Reshaping a nanobody against an NfeD-like protein

The target is an NfeD-like C-terminal domain-containing protein from Nakamurella, possibly just one domain of it. The site spans a stretch near the N-terminus, several strands and a proline-rich tail.

Target sequence: MTDSGAIGAVGTISIPTRGERGPGEVVLTLGGVRECYIADSDAPIERGQSVLVVDVAPHRHVTVVPWAGFPVPGAPVPQ

Starting nanobody, numbered sequentially along its chain: QVQLVESGGGLVQAGGSLRLSCGASGTSFRLVPMGWYRQASGKQRELVASILNDGNTQYADSVKGRFTISRDNAKNTVYLQMNSLKPEDTAVYYCKADEYRGTKEYDYWGQGTQVTVSS

Predicted structure:
Amino acid sequence: MTDSGAIGAVGTISIPTRGERGPGEVVLTLGGVRECYIADSDAPIERGQSVLVVDVAPHRHVTVVPWAGFPVPGAPVPQ
Amino acid sequence: QVQLVESGGGLVQAGGSLRLSCGASGTSFRLVPMGWYRQASGKQRELVASILNDGNTQYADSVKGRFTISRDNAKNTVYLQMNSLKPEDTAVYYCKADEYRGTKEYDYWGQGTQVTVSS
């Protein structure tokens, strides 16, 4: 069963990812329910960091990227 | 290649309303973060409102309660409903979307639509 609703979600790393050395874990809140997913990433991501889900795979696997948030609303944005 | 097209701008009296639309075209439909930015003459571009696929939204303090961002994922379209418009809302409004191909990010900007609010 795939969790296609996870694409575009923001979550928090609970077990660090190690890039090519192996996955970690991310906690996502989907429909008000917190669940743990296996997280793959290109580079290591530390526990506590926010990530954006950019792809999903079977068996609760997601691919994530670091998520710094949107620019601060109302502040100037470089062109 | 993805192309973003804004529409719905125009001239409006203070207190009026406009609804901006941003349609995405091309071969990609996985536009994850989407947002509306604006640039007043002589100013730097600023984020006005943003929306994630999961419905998470953010707004600039200057527009909270007056502007509402929404998206229609089936049409790859994002909207900005602007109510209670003020002259300081006068700007070119741009739609921006991010696309991820794997873990690589690609940014797309529309050409902009002018909003002019007269006092």

Every structure and outcome here is computed, with no experimental confirmation. Each design modifies the best one so far, called the baseline. Substitutions are always in the binder, and target residues are identified as such.

Consider tryptophan in place of Tyr59, a CDR2 residue that only grazes the target's Pro73. It is predicted to worsen binding, and the starting design remains the baseline. The complex cannot be modelled with confidence, and so slight an original contact does little to explain why.

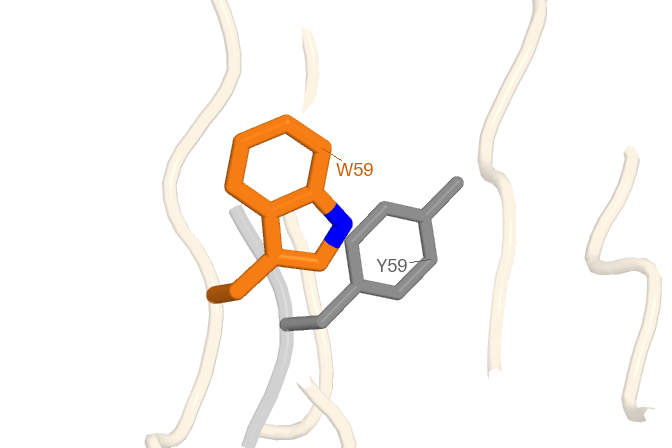
Tryptophan in place of Tyr59, with the old side chain gray and the new one orange; target residues, blue in these close-ups, are too distant to be drawn. Here and below, any dashes link polar atoms that lie close in one sampled model; the discussion ignores those that don't recur across predictions.

The next design puts valine in place of Ser28, leucine in place of Pro33 and asparagine in place of Gln58. In CDR1, Ser28 has no steady contact and Pro33 rests on the target's Trp67 and Phe70, while Gln58 in CDR2 skims target Phe70, Pro71 and Pro73. This binder is predicted to outbind the baseline and replaces it. Leu33 meets target Phe70 and Pro71, Asn58 settles against Phe70, and Val28 stays unengaged. A closer fit to the tail may outweigh a lost backbone hydrogen bond to target Val77, but no single substitution can be credited.

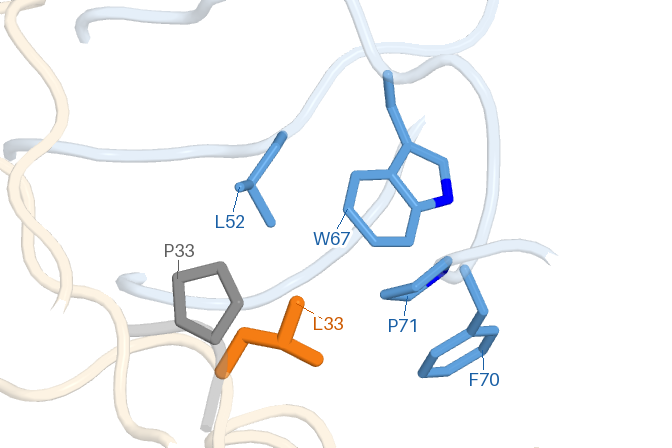
Leucine in place of Pro33, with target Leu52, Trp67, Phe70 and Pro71.

Asp54 in CDR2 lies against the target's Gly8 and Ala9. Glutamate in its place makes no difference to predicted binding, so the baseline stays. Glu54 touches the same pair, and neither offers a positive charge for a longer acid to reach.

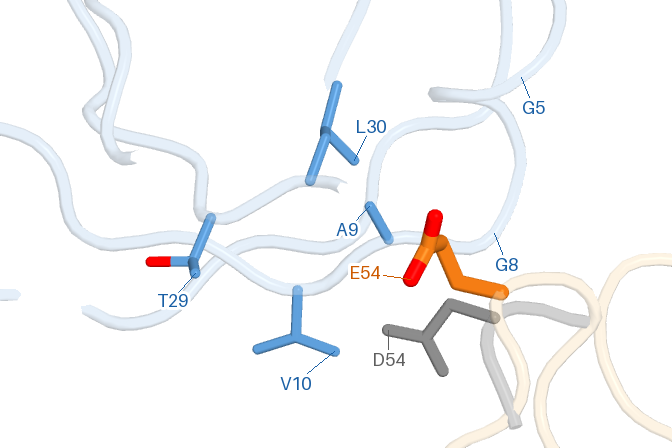
Glutamate in place of Asp54, with target residues including Gly8, Ala9 and Val10.

Next come phenylalanine in place of Thr57, leucine in place of Asn58 and isoleucine in place of Tyr100. Thr57 brushes the target's Phe70, Asn58 leans on it, and Tyr100 in CDR3 covers target Leu52, Val54 and Val65. Predicted affinity falls sharply, and the design is dropped. No reliable pose emerges. Losing a broad ring over that hydrophobic patch is a plausible cause, though either CDR2 change could be responsible.

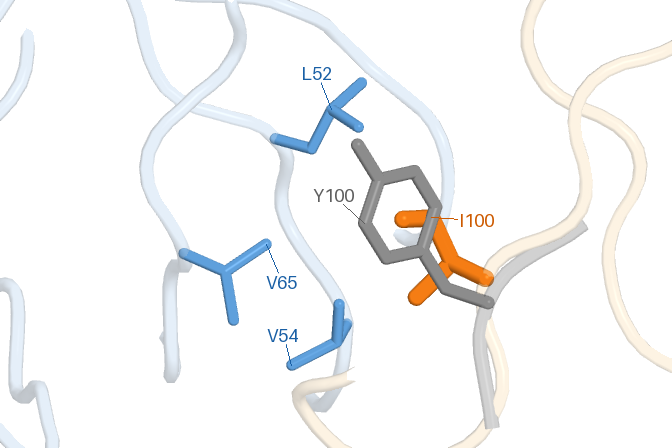
Isoleucine in place of Tyr100, with target Leu52, Val54 and Val65.

Now consider valine in place of Asp54, again beside the target's Gly8 and Ala9. It leaves predicted binding about where it was and is not kept. Val54 holds both contacts, suggesting that the negative charge is dispensable here.

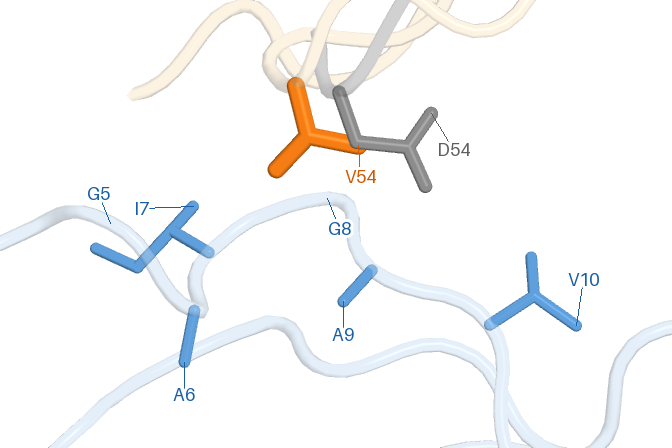
Valine in place of Asp54, with the target stretch from Gly5 to Val10.

Asn53 in CDR2 hydrogen-bonds to the backbone of the target's Ile7. The binder with arginine in its place is predicted to outperform the baseline and takes over. Arg53 keeps that bond, adds one to the backbone of target Ser4 and lies along Ile7. Its long hydrocarbon stem and polar tip probably let it pack and bond at once.

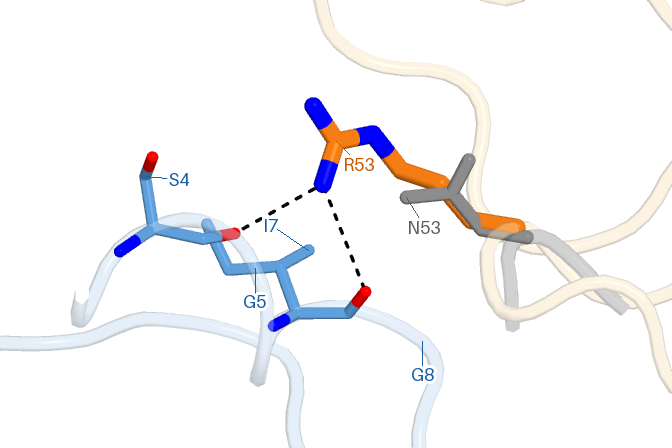
Arginine in place of Asn53, with target Ser4, Gly5, Ile7 and Gly8.

Isoleucine in place of Arg53 changes the residue bonded to the target's Ser4 and Ile7. It makes the binder bind worse in the prediction, so arginine stays. Ile53 still touches target Ile7, but both hydrogen bonds vanish, and its neighbors lose contact with target Trp67 and Ala9. Hydrophobic contact alone seems insufficient here.

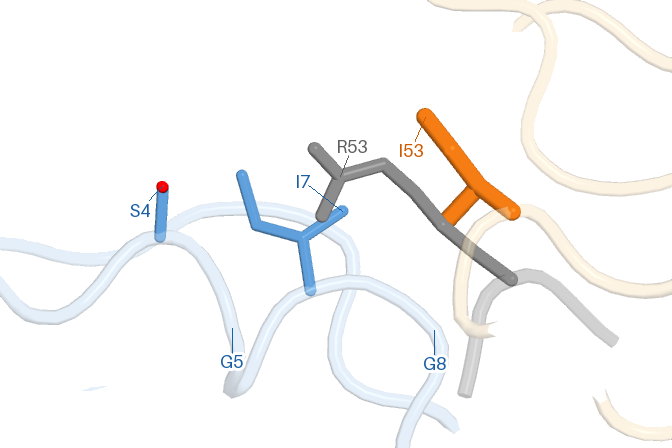
Isoleucine in place of Arg53, with target Ser4, Gly5, Ile7 and Gly8.

With alanine in place of Asp54, which still sits on the target's Gly8 and Ala9, predicted affinity improves, giving a new baseline. Ala54 keeps the Ala9 contact and forms a backbone-to-backbone hydrogen bond with Gly8, while the binder's Asn56 reaches target Phe70. A small side chain may let the backbones approach as glutamate and valine do not, although those were tried without Arg53.

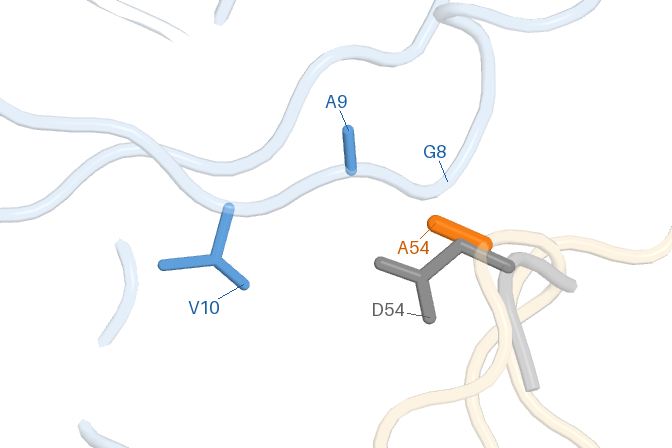
Alanine in place of Asp54, with target Gly8, Ala9 and Val10.

Consider aspartate in place of Asn56, the CDR2 residue now touching the target's Phe70. Predicted binding is essentially unchanged, and the baseline stands. The similarly shaped Asp56 retains that contact. The binder's hydrogen bonds to target Ile7 and Gly8 drop out while Ala54 nestles against Gly8, so neither bond looks essential.

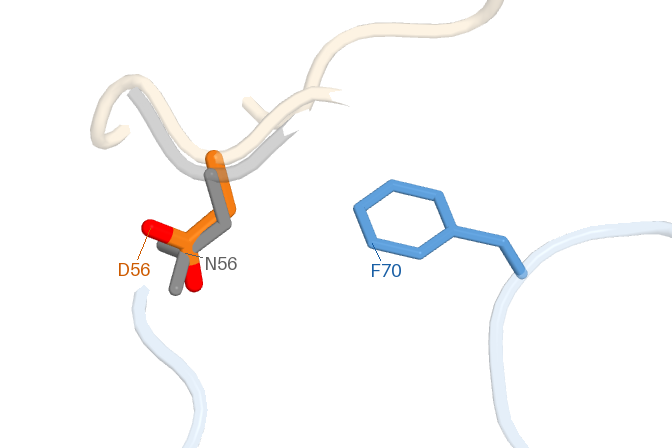
Aspartate in place of Asn56, with target Phe70.

Another design has asparagine in place of Arg53, serine in place of Ala54 and leucine in place of Glu99. The first two engage the target's Ser4, Ile7, Gly8 and Ala9, while Glu99 in CDR3 has no lasting partner. This binder is predicted to underperform the baseline and is set aside. Ser54 bonds to the target's Gly8 backbone and Leu99 remains unengaged. Asn53 bonds to target Ile7 but gives up arginine's packing and its reach to Ser4, a likely cost given the earlier comparison.

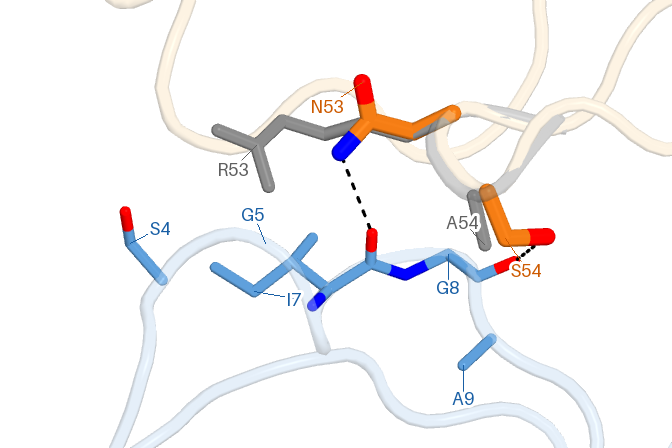
Asparagine in place of Arg53 and serine in place of Ala54, with target Ser4, Gly5, Ile7, Gly8 and Ala9.

Isoleucine in place of Leu33 arrives with aspartate in place of Asn56 and valine in place of Asn58. All three old residues touch the target's Phe70, and Leu33 also meets Pro71. Together the substitutions strengthen predicted binding and become the baseline. Ile33 turns to target Leu52 and Trp67, Val58 spans target Phe70 and Pro73, and Asp56 only brushes target Val10 and Phe70. Arg53 loses its bond to target Ile7. Since Asp56 alone is neutral, the two branched hydrophobic residues are the likelier contributors, though they cannot be separated.

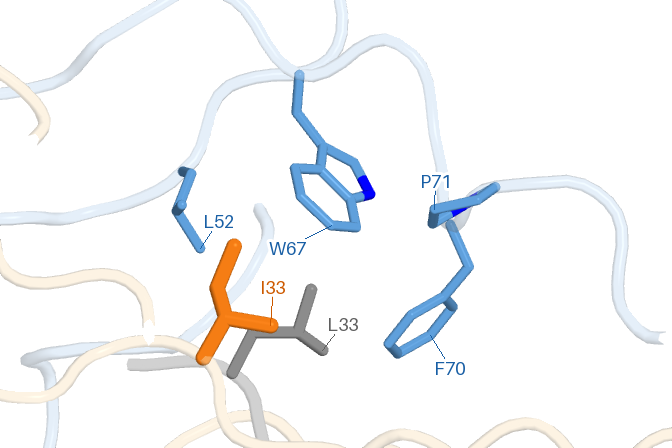
Isoleucine in place of Leu33, with target Leu52, Trp67, Phe70 and Pro71.

Leu31 in CDR1 makes no consistent contact with the target. With isoleucine in its place, predicted affinity holds steady and the baseline is unchanged. Ile31 is equally uninvolved, which probably explains the indifference.

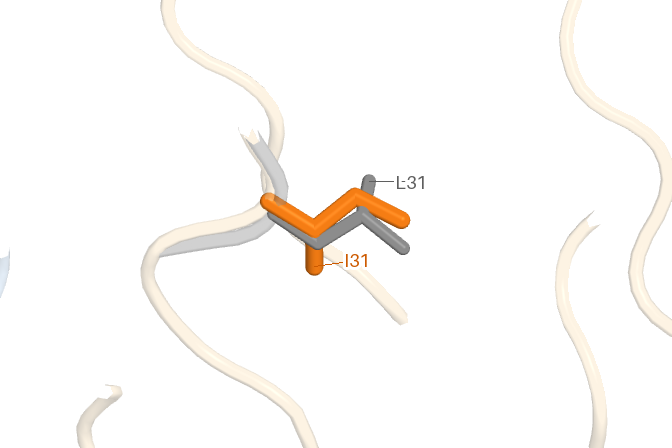
Isoleucine in place of Leu31, with no target residue near enough to draw.

Consider threonine in place of Val32, asparagine in place of Arg53 and threonine in place of Val58. Val32 in CDR1 touches the target's Leu52, Arg53 engages target Ser4 and Ile7, and Val58 covers target Phe70 and Pro73. Predicted binding is far worse, and none is kept. Thr32 touches target Gly8, Leu52 and Val54, Thr58 keeps valine's partners, and Asn53 bonds only to the target's Ile7 backbone. Placing hydroxyls against nonpolar surfaces may compound the loss of arginine.

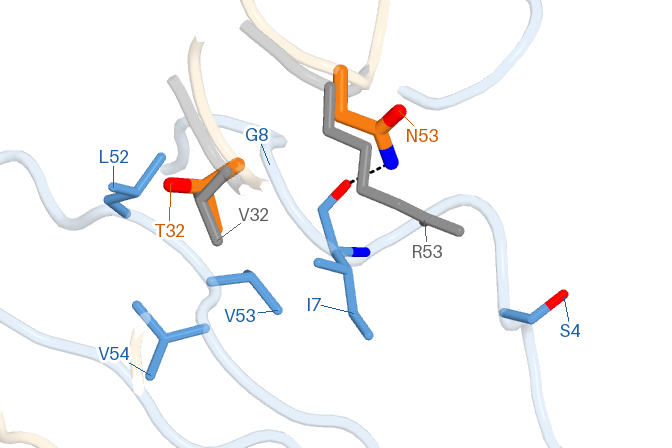
Threonine in place of Val32 and asparagine in place of Arg53, with target Ser4, Ile7, Gly8, Leu52, Val53 and Val54.

The next binder carries phenylalanine in place of Leu52, tyrosine in place of Arg53 and phenylalanine in place of Tyr100. Its Leu52, in CDR2, sits against the target's own Leu52, Trp67 and Phe70. Arg53 holds target Ser4 and Ile7, and Tyr100 covers target Leu52, Val54 and Val65. The design falls far below the baseline in predicted binding and is discarded. Phe52 adds target Gly8 and Val10, Phe100 keeps tyrosine's partners, and Tyr53 touches target Ile7 without bonding to Ser4. Crowding in CDR2 and the missing bond are possible causes, but neither is isolated.

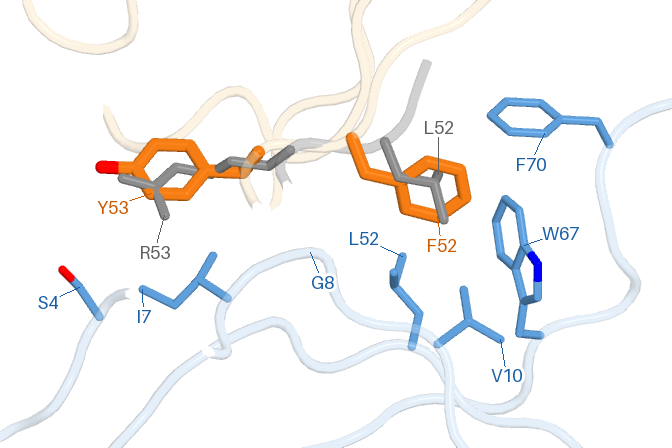
Phenylalanine in place of Leu52 and tyrosine in place of Arg53, with target Ser4, Ile7, Gly8, Val10, Leu52, Trp67 and Phe70.

Ile51 in CDR2 has only glancing contact with the target's Phe70. Leucine in its place makes predicted binding much worse, so isoleucine stays. The variant has no dependable pose. Target contacts do not explain this, but Ile51 may support the loop's shape from within.

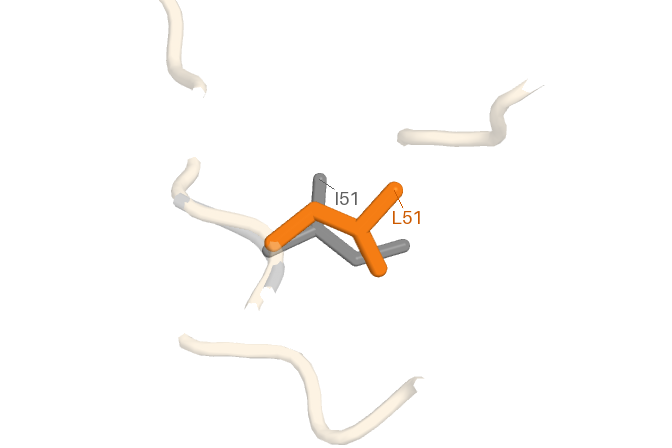
Leucine in place of Ile51, laid onto the earlier design's pose, with no target residue near enough to draw.

Ser50 in CDR2 tucks against the target's Phe70. With lysine in its place, predicted affinity drops steeply and the baseline holds. The complex again cannot be placed confidently. A long, charged side chain probably finds neither room nor a partner beside that ring.

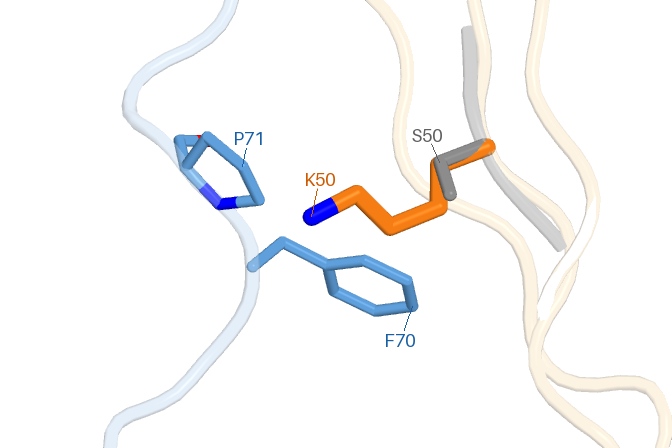
Lysine in place of Ser50, laid onto the earlier design's pose, with target Phe70 and Pro71.

Consider glycine in place of the binder's Leu52, which bridges target Leu52, Trp67 and Phe70. Predicted binding is far weaker, and leucine remains. No convincing pose is found. Removing the side chain likely leaves a hollow in the hydrophobic cluster and loosens the loop.

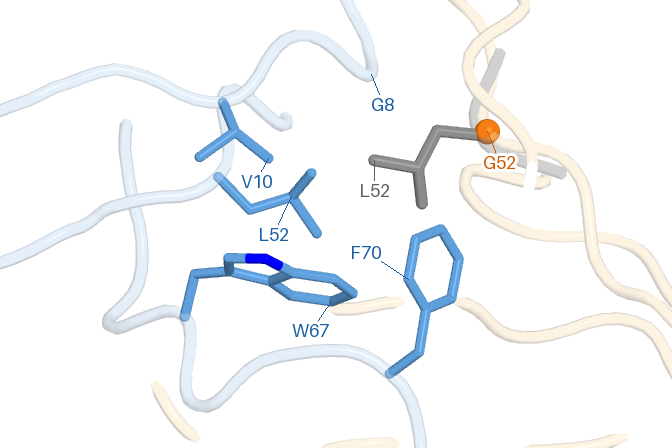
Glycine in place of Leu52, laid onto the earlier design's pose, with target Gly8, Val10, Leu52, Trp67 and Phe70.

The best design overall carries Val28, Ile33, Arg53, Ala54, Asp56 and Val58. It is predicted to bind far better than the starting nanobody, with a confidently modelled interface.

Final sequence: QVQLVESGGGLVQAGGSLRLSCGASGTVFRLVIMGWYRQASGKQRELVASILRAGDTVYADSVKGRFTISRDNAKNTVYLQMNSLKPEDTAVYYCKADEYRGTKEYDYWGQGTQVTVSS

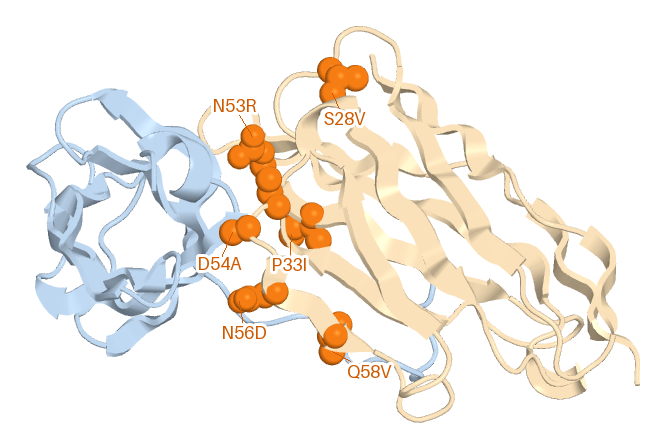
The final complex, with the target pale blue, the binder pale orange and side chains that differ from the start as orange spheres.

Against this target, the predictions favor well-fitted hydrophobic side chains over the target's Leu52, Trp67, Phe70 and Pro73, supplied by the binder's Val32, Ile33, Leu52 and Val58, with a small Ser50 beside Phe70. Near the target's N-terminus they favor a long hydrogen-bond donor at binder position 53 and a small residue at 54. The binder's Tyr100 covers the target's hydrophobic strand surface, though it is never varied alone.

Other contacts go untested but appear in both the starting and final models. The binder's Arg30 forms a salt bridge with target Asp55, its Thr103 hydrogen-bonds to target Asp42, and framework residues including Tyr37, Arg45 and Leu47 hold the target's tail.

The predictions argue against lysine at binder position 50, glycine at 52 and isoleucine at 53, and less directly against threonines at 32 and 58 or aromatic rings at 52 and 53. They also favor leaving Ile51 and Tyr59 alone, although both lie at the very margin of the interface.